# Mutating a minibinder against a Nostoc NYN domain-containing protein

The target was an NYN domain-containing protein from Nostoc.

Target sequence: MFEKTSWQQPLVSIYWDYQNVSNIKIAKDSLLLANSLGCINNRKVYSNWCNASKLKKVLESLDFDCIHVGNKFKNAVDFKIAIDCVRDNSDIAILISGDSYCEILIDDLHLKSKKVVILAQEKSVRNSLKFIADKFYYTSELNSLFKNRLD

Starting binder, the first template: LSRFSSRARKRVDSLLDELASEIVPVFHSDSDNDDSPVDAIIDLVSRFMKKIKALLKDDGDGDDDDEVEDNIFKMFFRAILRALRELEERP

Folding the sequences together gives this model.
């Protein structure tokens, strides 16, 4: 509960593991989701951007902060997301990933009374995330959700 | 972790304690080294992963690389989040 005044909207941040969910179409859907939950504070997308300048420019045109992650080890992106997520001043975190590290991150964020929304692909989602997240969406159902909103 | 010897587990715990103690200075370093503290933590994790993988390779045989690596990753992930939480509770 974030109610010190009835006017204050929650701060919502997006943490997108592009290596886990590598679908540019999610960019707009994730912004629509975030706006439905509150005021967007951060919109971060993580990948190795060295050889993806066109993709990076598209994401930047949507005001995403493209966070470069070198290939120091297999799961380096997971640590960058987690550190940013726990340090950022946000009330709601949208994690665009179905990876198992999200379980550990959600538990930590809940200790800080933050709400967590998971957006993941059906083929590579840890099943437990559907139950421990405050809200859970498949990427496929998100498109349908906002398409029907306009009717 | 039950598949590791008692000696290997103690050495891993010692490395995790060392990692945790090295995280705090990263966030308290002066302005002379303005690299992102996140990148510094990534470098720390990379070094310690190599140490633990070498230690566990010597202690066991025929292990699944993905399972061992996932266990090491989760240990480090929890240690870092714990250290960040404790750092936030202190001035």

All structures and binding effects here were computed, and only experiments could confirm them.

## 1. F77N/R78V

Phe77, on binder helix 3, lay against target Asp78, Phe79, Ala82, Tyr101, Ile104 and Leu105, while binder Arg78 touched target Ile104. When F77N/R78V was introduced, the predicted complex was far weaker. No reliable binding arrangement emerged. Small, polar asparagine probably suited this largely hydrophobic patch poorly, although the two mutations were not separated.

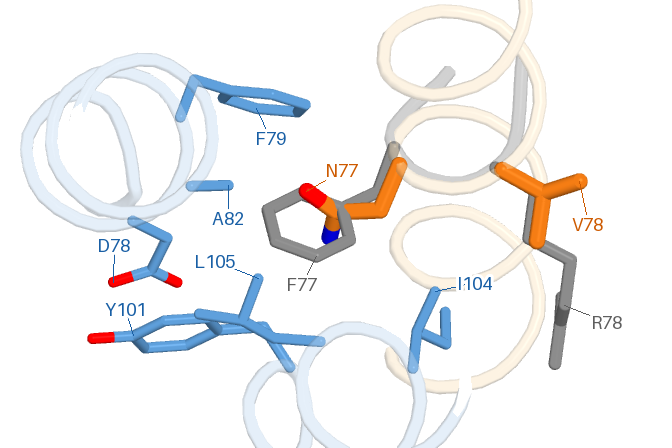
F77N/R78V, with old side chains gray, new ones orange, and target residues, including Phe79, Tyr101 and Ile104, blue. Throughout, dashed lines are the polar contacts of just the one model drawn; only those that persist from model to model count as bonds in the text.

## 2. F73Y

Binder Phe73 contacted target Asn75, Asp78, Phe79 and Tyr101. Against the target, F73Y made for an essentially unchanged binder in the predictions, and was not adopted. Tyrosine kept these contacts and hydrogen-bonded to target Asp78, perhaps only repaying the cost of removing water from its hydroxyl.

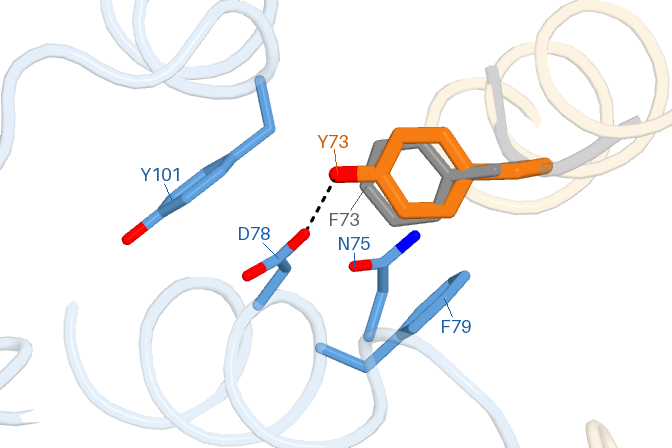
F73Y beside target Asn75, Asp78, Phe79 and Tyr101.

## 3. R85L

Binder Arg85 formed a salt bridge with target Asp108 and touched target Leu111. In simulations of the complex, the R85L mutant was predicted to bind less favorably than the template. Leucine reached target Asp108 and Lys112 but could pair with neither charge, so the missing salt bridge was the likely cause.

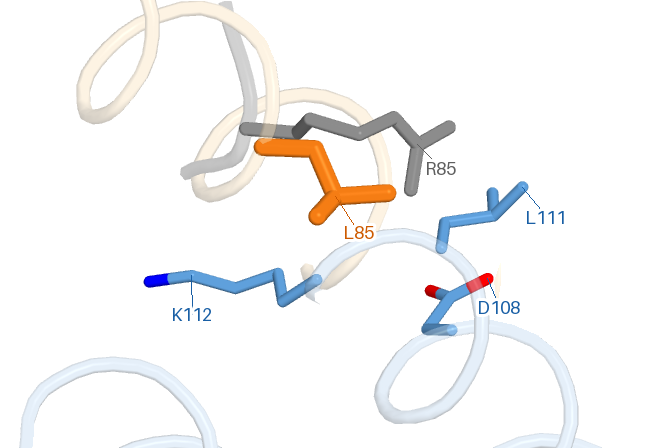
R85L with target Asp108, Leu111 and Lys112.

## 4. I41K/R78H

Ile41, on binder helix 2, rested on target Ile83, and binder Arg78 on target Ile104. Swapped into the template, I41K/R78H greatly impaired predicted binding. Both replacements kept their partners, but lysine brought a positive charge near target Arg87, and the salt bridge from binder Asp39 to target Lys80 disappeared. Repulsion may have contributed, as may the loss of Arg78.

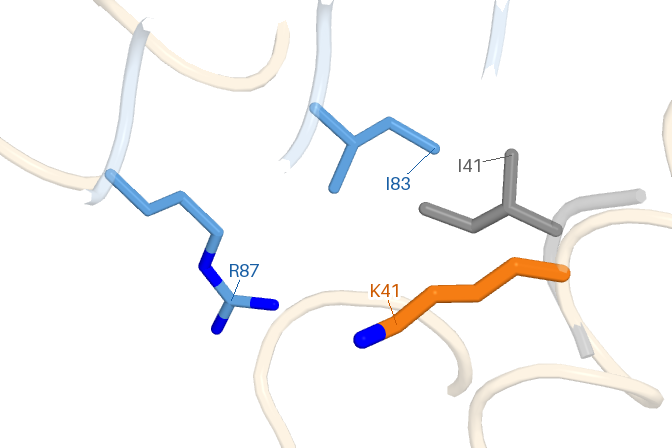
I41K near target Ile83 and Arg87.

## 5. F76Q

Binder Phe76 leaned on target Phe79. When F76Q was introduced, the modelled complex was about as tight as before, and the template stood. Glutamine made no lasting contact with the target, suggesting that this aromatic ring had contributed little.

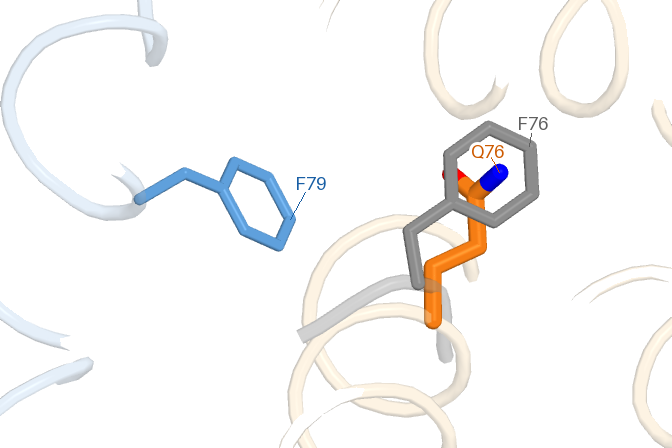
F76Q beside target Phe79.

## 6. F77W

Binder Phe77 occupied the patch around target Phe79, Ala82, Tyr101 and Ile104. Against the target, F77W was predicted to make a far worse binder. The mutant could not be placed on the target with confidence. Tryptophan is also aromatic, so its greater bulk or different shape probably spoiled a close fit.

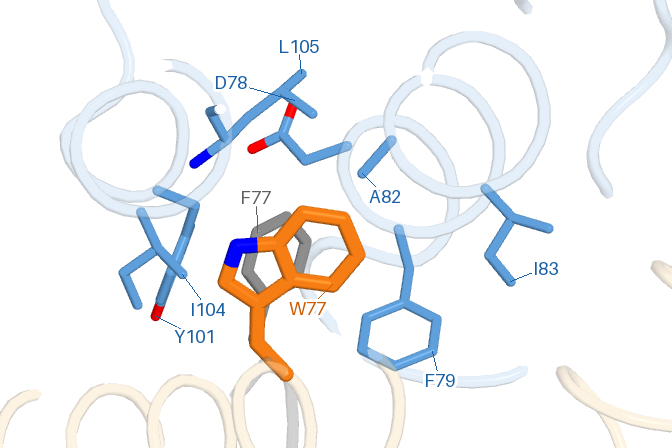
F77W among target Phe79, Ala82, Ile83, Tyr101 and Ile104.

## 7. M49F/I80T

Binder Met49 touched target Phe73, and binder Ile80 touched target Phe79. In simulations, the M49F/I80T mutant was predicted to bind about as favorably as the template and was set aside. Phenylalanine retained the contact with target Phe73, while threonine only grazed target Phe79 and Ile83. Either both positions were tolerant or opposing effects cancelled.

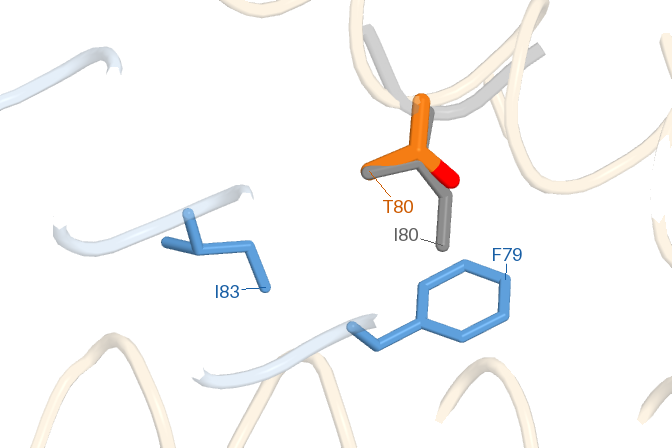
I80T with target Phe79 and Ile83.

## 8. S46G

Binder Ser46 sat against target Phe73. Placed in the template, S46G scarcely altered computed binding and was not kept. Glycine hardly reached the ring, while binder Glu69 gained a salt bridge with target Lys74. The serine contact appeared minor or easily offset.

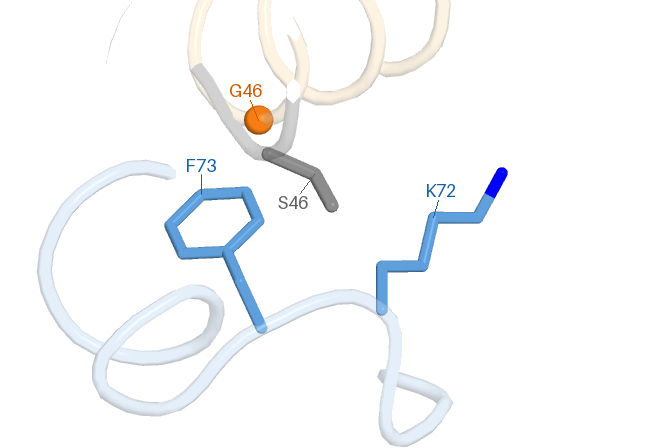
S46G near target Lys72 and Phe73.

## 9. E69L/F73Y

Binder Glu69 brushed target Lys74, and binder Phe73 met target Asn75, Asp78, Phe79 and Tyr101. When E69L/F73Y was introduced, predicted affinity was little different, so the template remained. Leucine found no stable partner, and tyrosine now only skimmed target Asn75 and Phe79. Close aromatic packing at binder position 73 thus seemed dispensable.

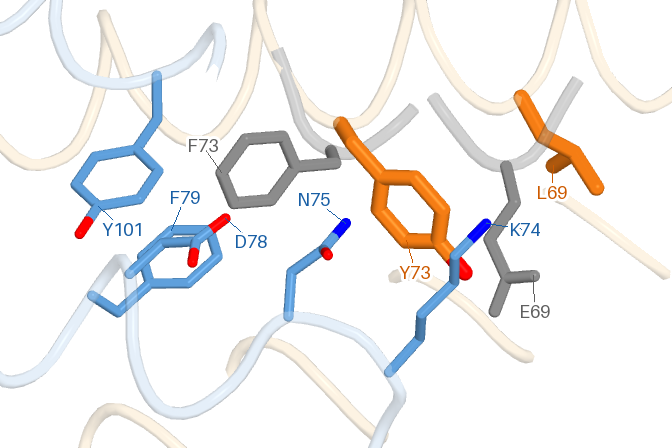
E69L/F73Y with target Lys74, Asn75, Asp78, Phe79 and Tyr101.

## 10. F73Y/L81Q

Binder Leu81 lay against target Val86, Ile104 and Asp108, with binder Phe73 two turns away beside target Phe79 and Tyr101. F73Y/L81Q made for a far worse predicted binder. Tyrosine again hydrogen-bonded to target Asp78, but glutamine retained only target Asp108. Because F73Y alone had been neutral, the likely cause was the loss of Leu81's hydrophobic packing.

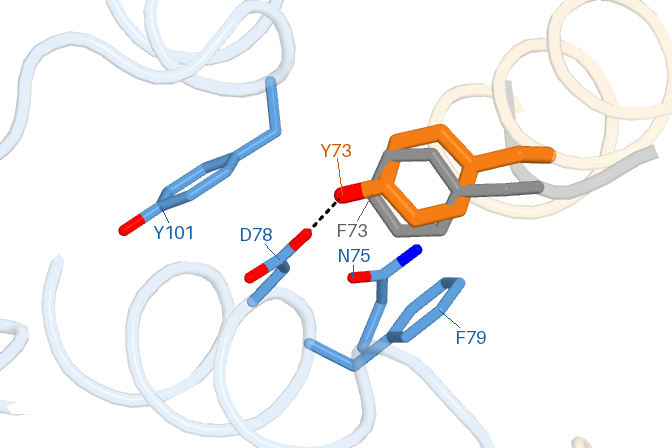
The F73Y mutation of this pair, with target Asn75, Asp78, Phe79 and Tyr101.

## 11. I41L/R78Q

Binder Ile41 and Arg78 contacted target Ile83 and Ile104, respectively. In simulations, the I41L/R78Q mutant was predicted to bind less favorably than the template. Both contacts survived, leaving the decline unexplained. Isoleucine's branching or arginine's length and charge may have mattered, but neither position was tested alone.

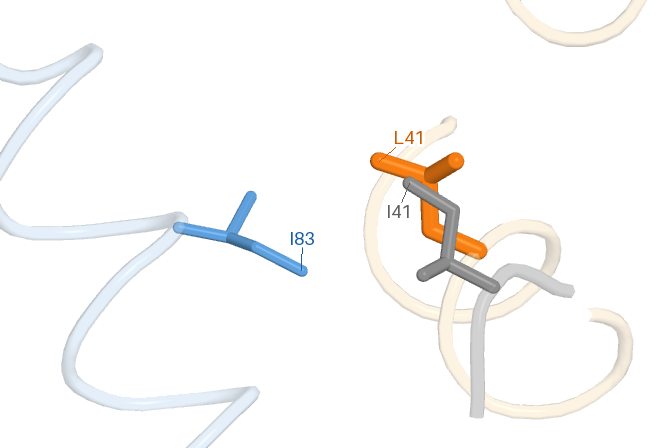
I41L beside target Ile83.

## 12. F73V

The ring of binder Phe73 spanned target Asn75, Asp78, Phe79 and Tyr101. Swapped into the template, F73V boosted predicted binding, and this mutant became the new template. Valine gave up target Asp78 but kept the other partners, and binder Ile80 gained contact with target Ile83. Removing the rigid ring may have let helix 3 settle more comfortably.

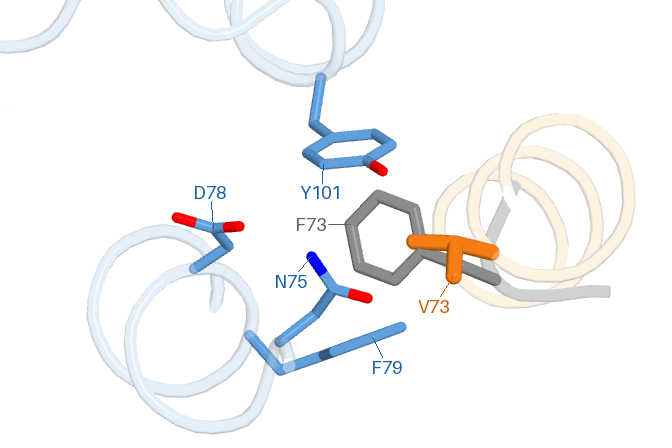
F73V among target Asn75, Asp78, Phe79 and Tyr101.

## 13. L1G/V38A

Binder Leu1, at the amino terminus, had no regular target partner, whereas Val38 on binder helix 2 touched target Lys80 and Ile83. When L1G/V38A was introduced, the modelled complex was tighter, and both mutations joined the template. Gly1 stayed free of the target, and Ala38 kept valine's partners. Binder Pro37 now reached target Arg87, binder Leu81 reached target Ala82, and binder Lys74 hydrogen-bonded to target Ser100. Alanine's small size and preference for helices could have improved the fit, although its effect was not isolated.

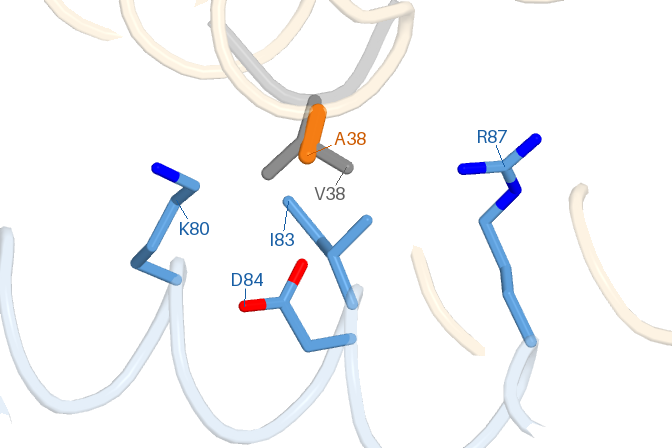
V38A with target Lys80, Ile83, Asp84 and Arg87.

## 14. V73R/F76A

In this template, binder Val73 contacted target Phe79 and Tyr101, while binder Phe76 only grazed target Phe79. Against the target, V73R/F76A made for a better predicted binder, which became the template. Arginine lay along target Lys74, Asn75, Phe79 and Tyr101 and hydrogen-bonded to that lysine's backbone, despite their like charges. Ala76 remained marginal. Arginine's flexible reach plausibly combined packing with polar bonding, but alanine may also have helped.

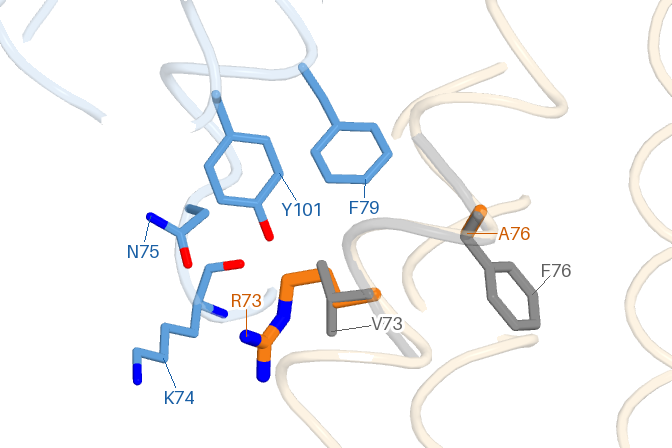
V73R/F76A with target Lys74, Asn75, Phe79 and Tyr101.

## 15. P37Q/R47D

Binder Pro37 lightly touched target Arg87, and binder Arg47 had no persistent target contact. In simulations, the P37Q/R47D mutant was predicted to bind about as favorably as the template and was not retained. Asp47 stayed unengaged, while target Arg87 gained a hydrogen bond with binder Gln37 and a salt bridge with binder Asp34. These gains may have been offset by reduced packing at binder Leu81 and the lost bridge from binder Asp39 to target Lys80.

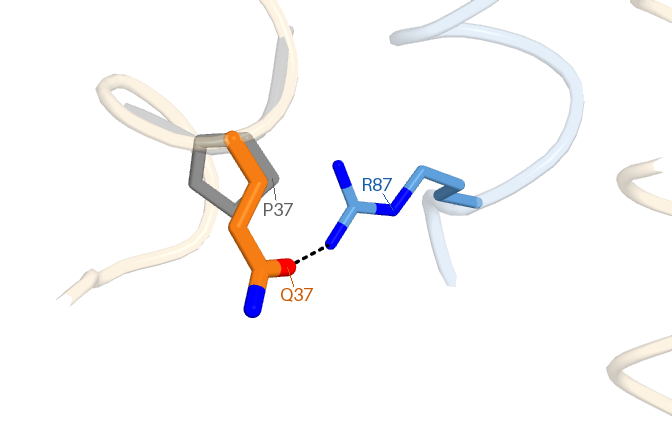
P37Q beside target Arg87.

## 16. D70E/K74R

Binder Asp70 formed a salt bridge with target Lys74. The binder's own Lys74 hydrogen-bonded to target Ser100 and touched target Tyr101 and Ile104. Placed in the template, D70E/K74R left computed binding much the same and was not adopted. Glutamate traded the bridge for a hydrogen bond to target Tyr101, and arginine reproduced lysine's contacts, apparently an even exchange.

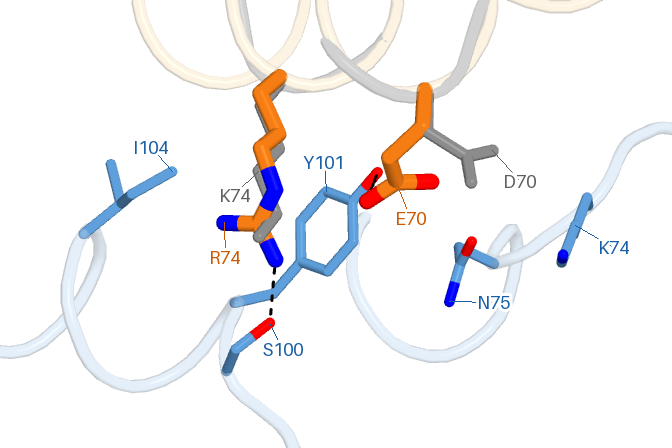
D70E/K74R with target Lys74, Asn75, Ser100, Tyr101 and Ile104.

## 17. A40E/K74R

Binder Ala40 lacked a consistent target partner, while binder Lys74 engaged target Ser100, Tyr101 and Ile104. When A40E/K74R was introduced, the predicted complex was about equally tight, and the template stood. Glutamate found no partner either, and arginine again matched lysine's contacts, suggesting that either long, basic side chain could serve.

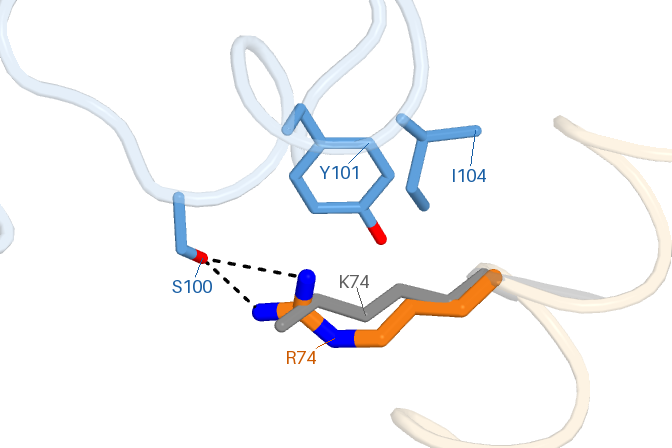
K74R near target Ser100, Tyr101 and Ile104.

## The final design and what the target favored

The best design carried L1G/V38A/F73R/F76A. It was predicted to bind far better than the starting binder, with a confidently modelled interface.

Final sequence: GSRFSSRARKRVDSLLDELASEIVPVFHSDSDNDDSPADAIIDLVSRFMKKIKALLKDDGDGDDDDEVEDNIRKMAFRAILRALRELEERP

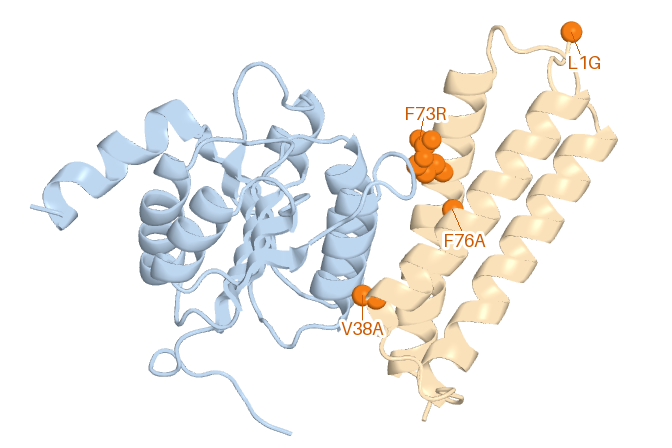
The final complex, with the target pale blue, the binder pale orange and side chains differing from the start as orange spheres.

The predictions favored a closely fitted hydrophobic center on binder helix 3: phenylalanine at 77 against target Phe79, Ala82, Tyr101 and Ile104, and leucine at 81 against target Val86. Long, basic side chains suited its borders, with binder Arg85 pairing with target Asp108, and lysine or arginine at binder position 74 reaching target Ser100. At binder position 73, valine outperformed phenylalanine, and arginine together with Ala76 did better still.

On binder helix 2, the preferred design placed Ala38, introduced alongside Gly1, and Ile41 against target Ile83. Binder Ile42 and Val45 covered target Phe73 and Phe79, although neither was varied.

The predictions argued against enlarging binder Phe77, making binder positions 77 or 81 polar, removing the charge of binder Arg85, or replacing binder Ile41 and Arg78 together. An added hydrogen bond did not reliably improve computed binding, so preserving the hydrophobic fit came first.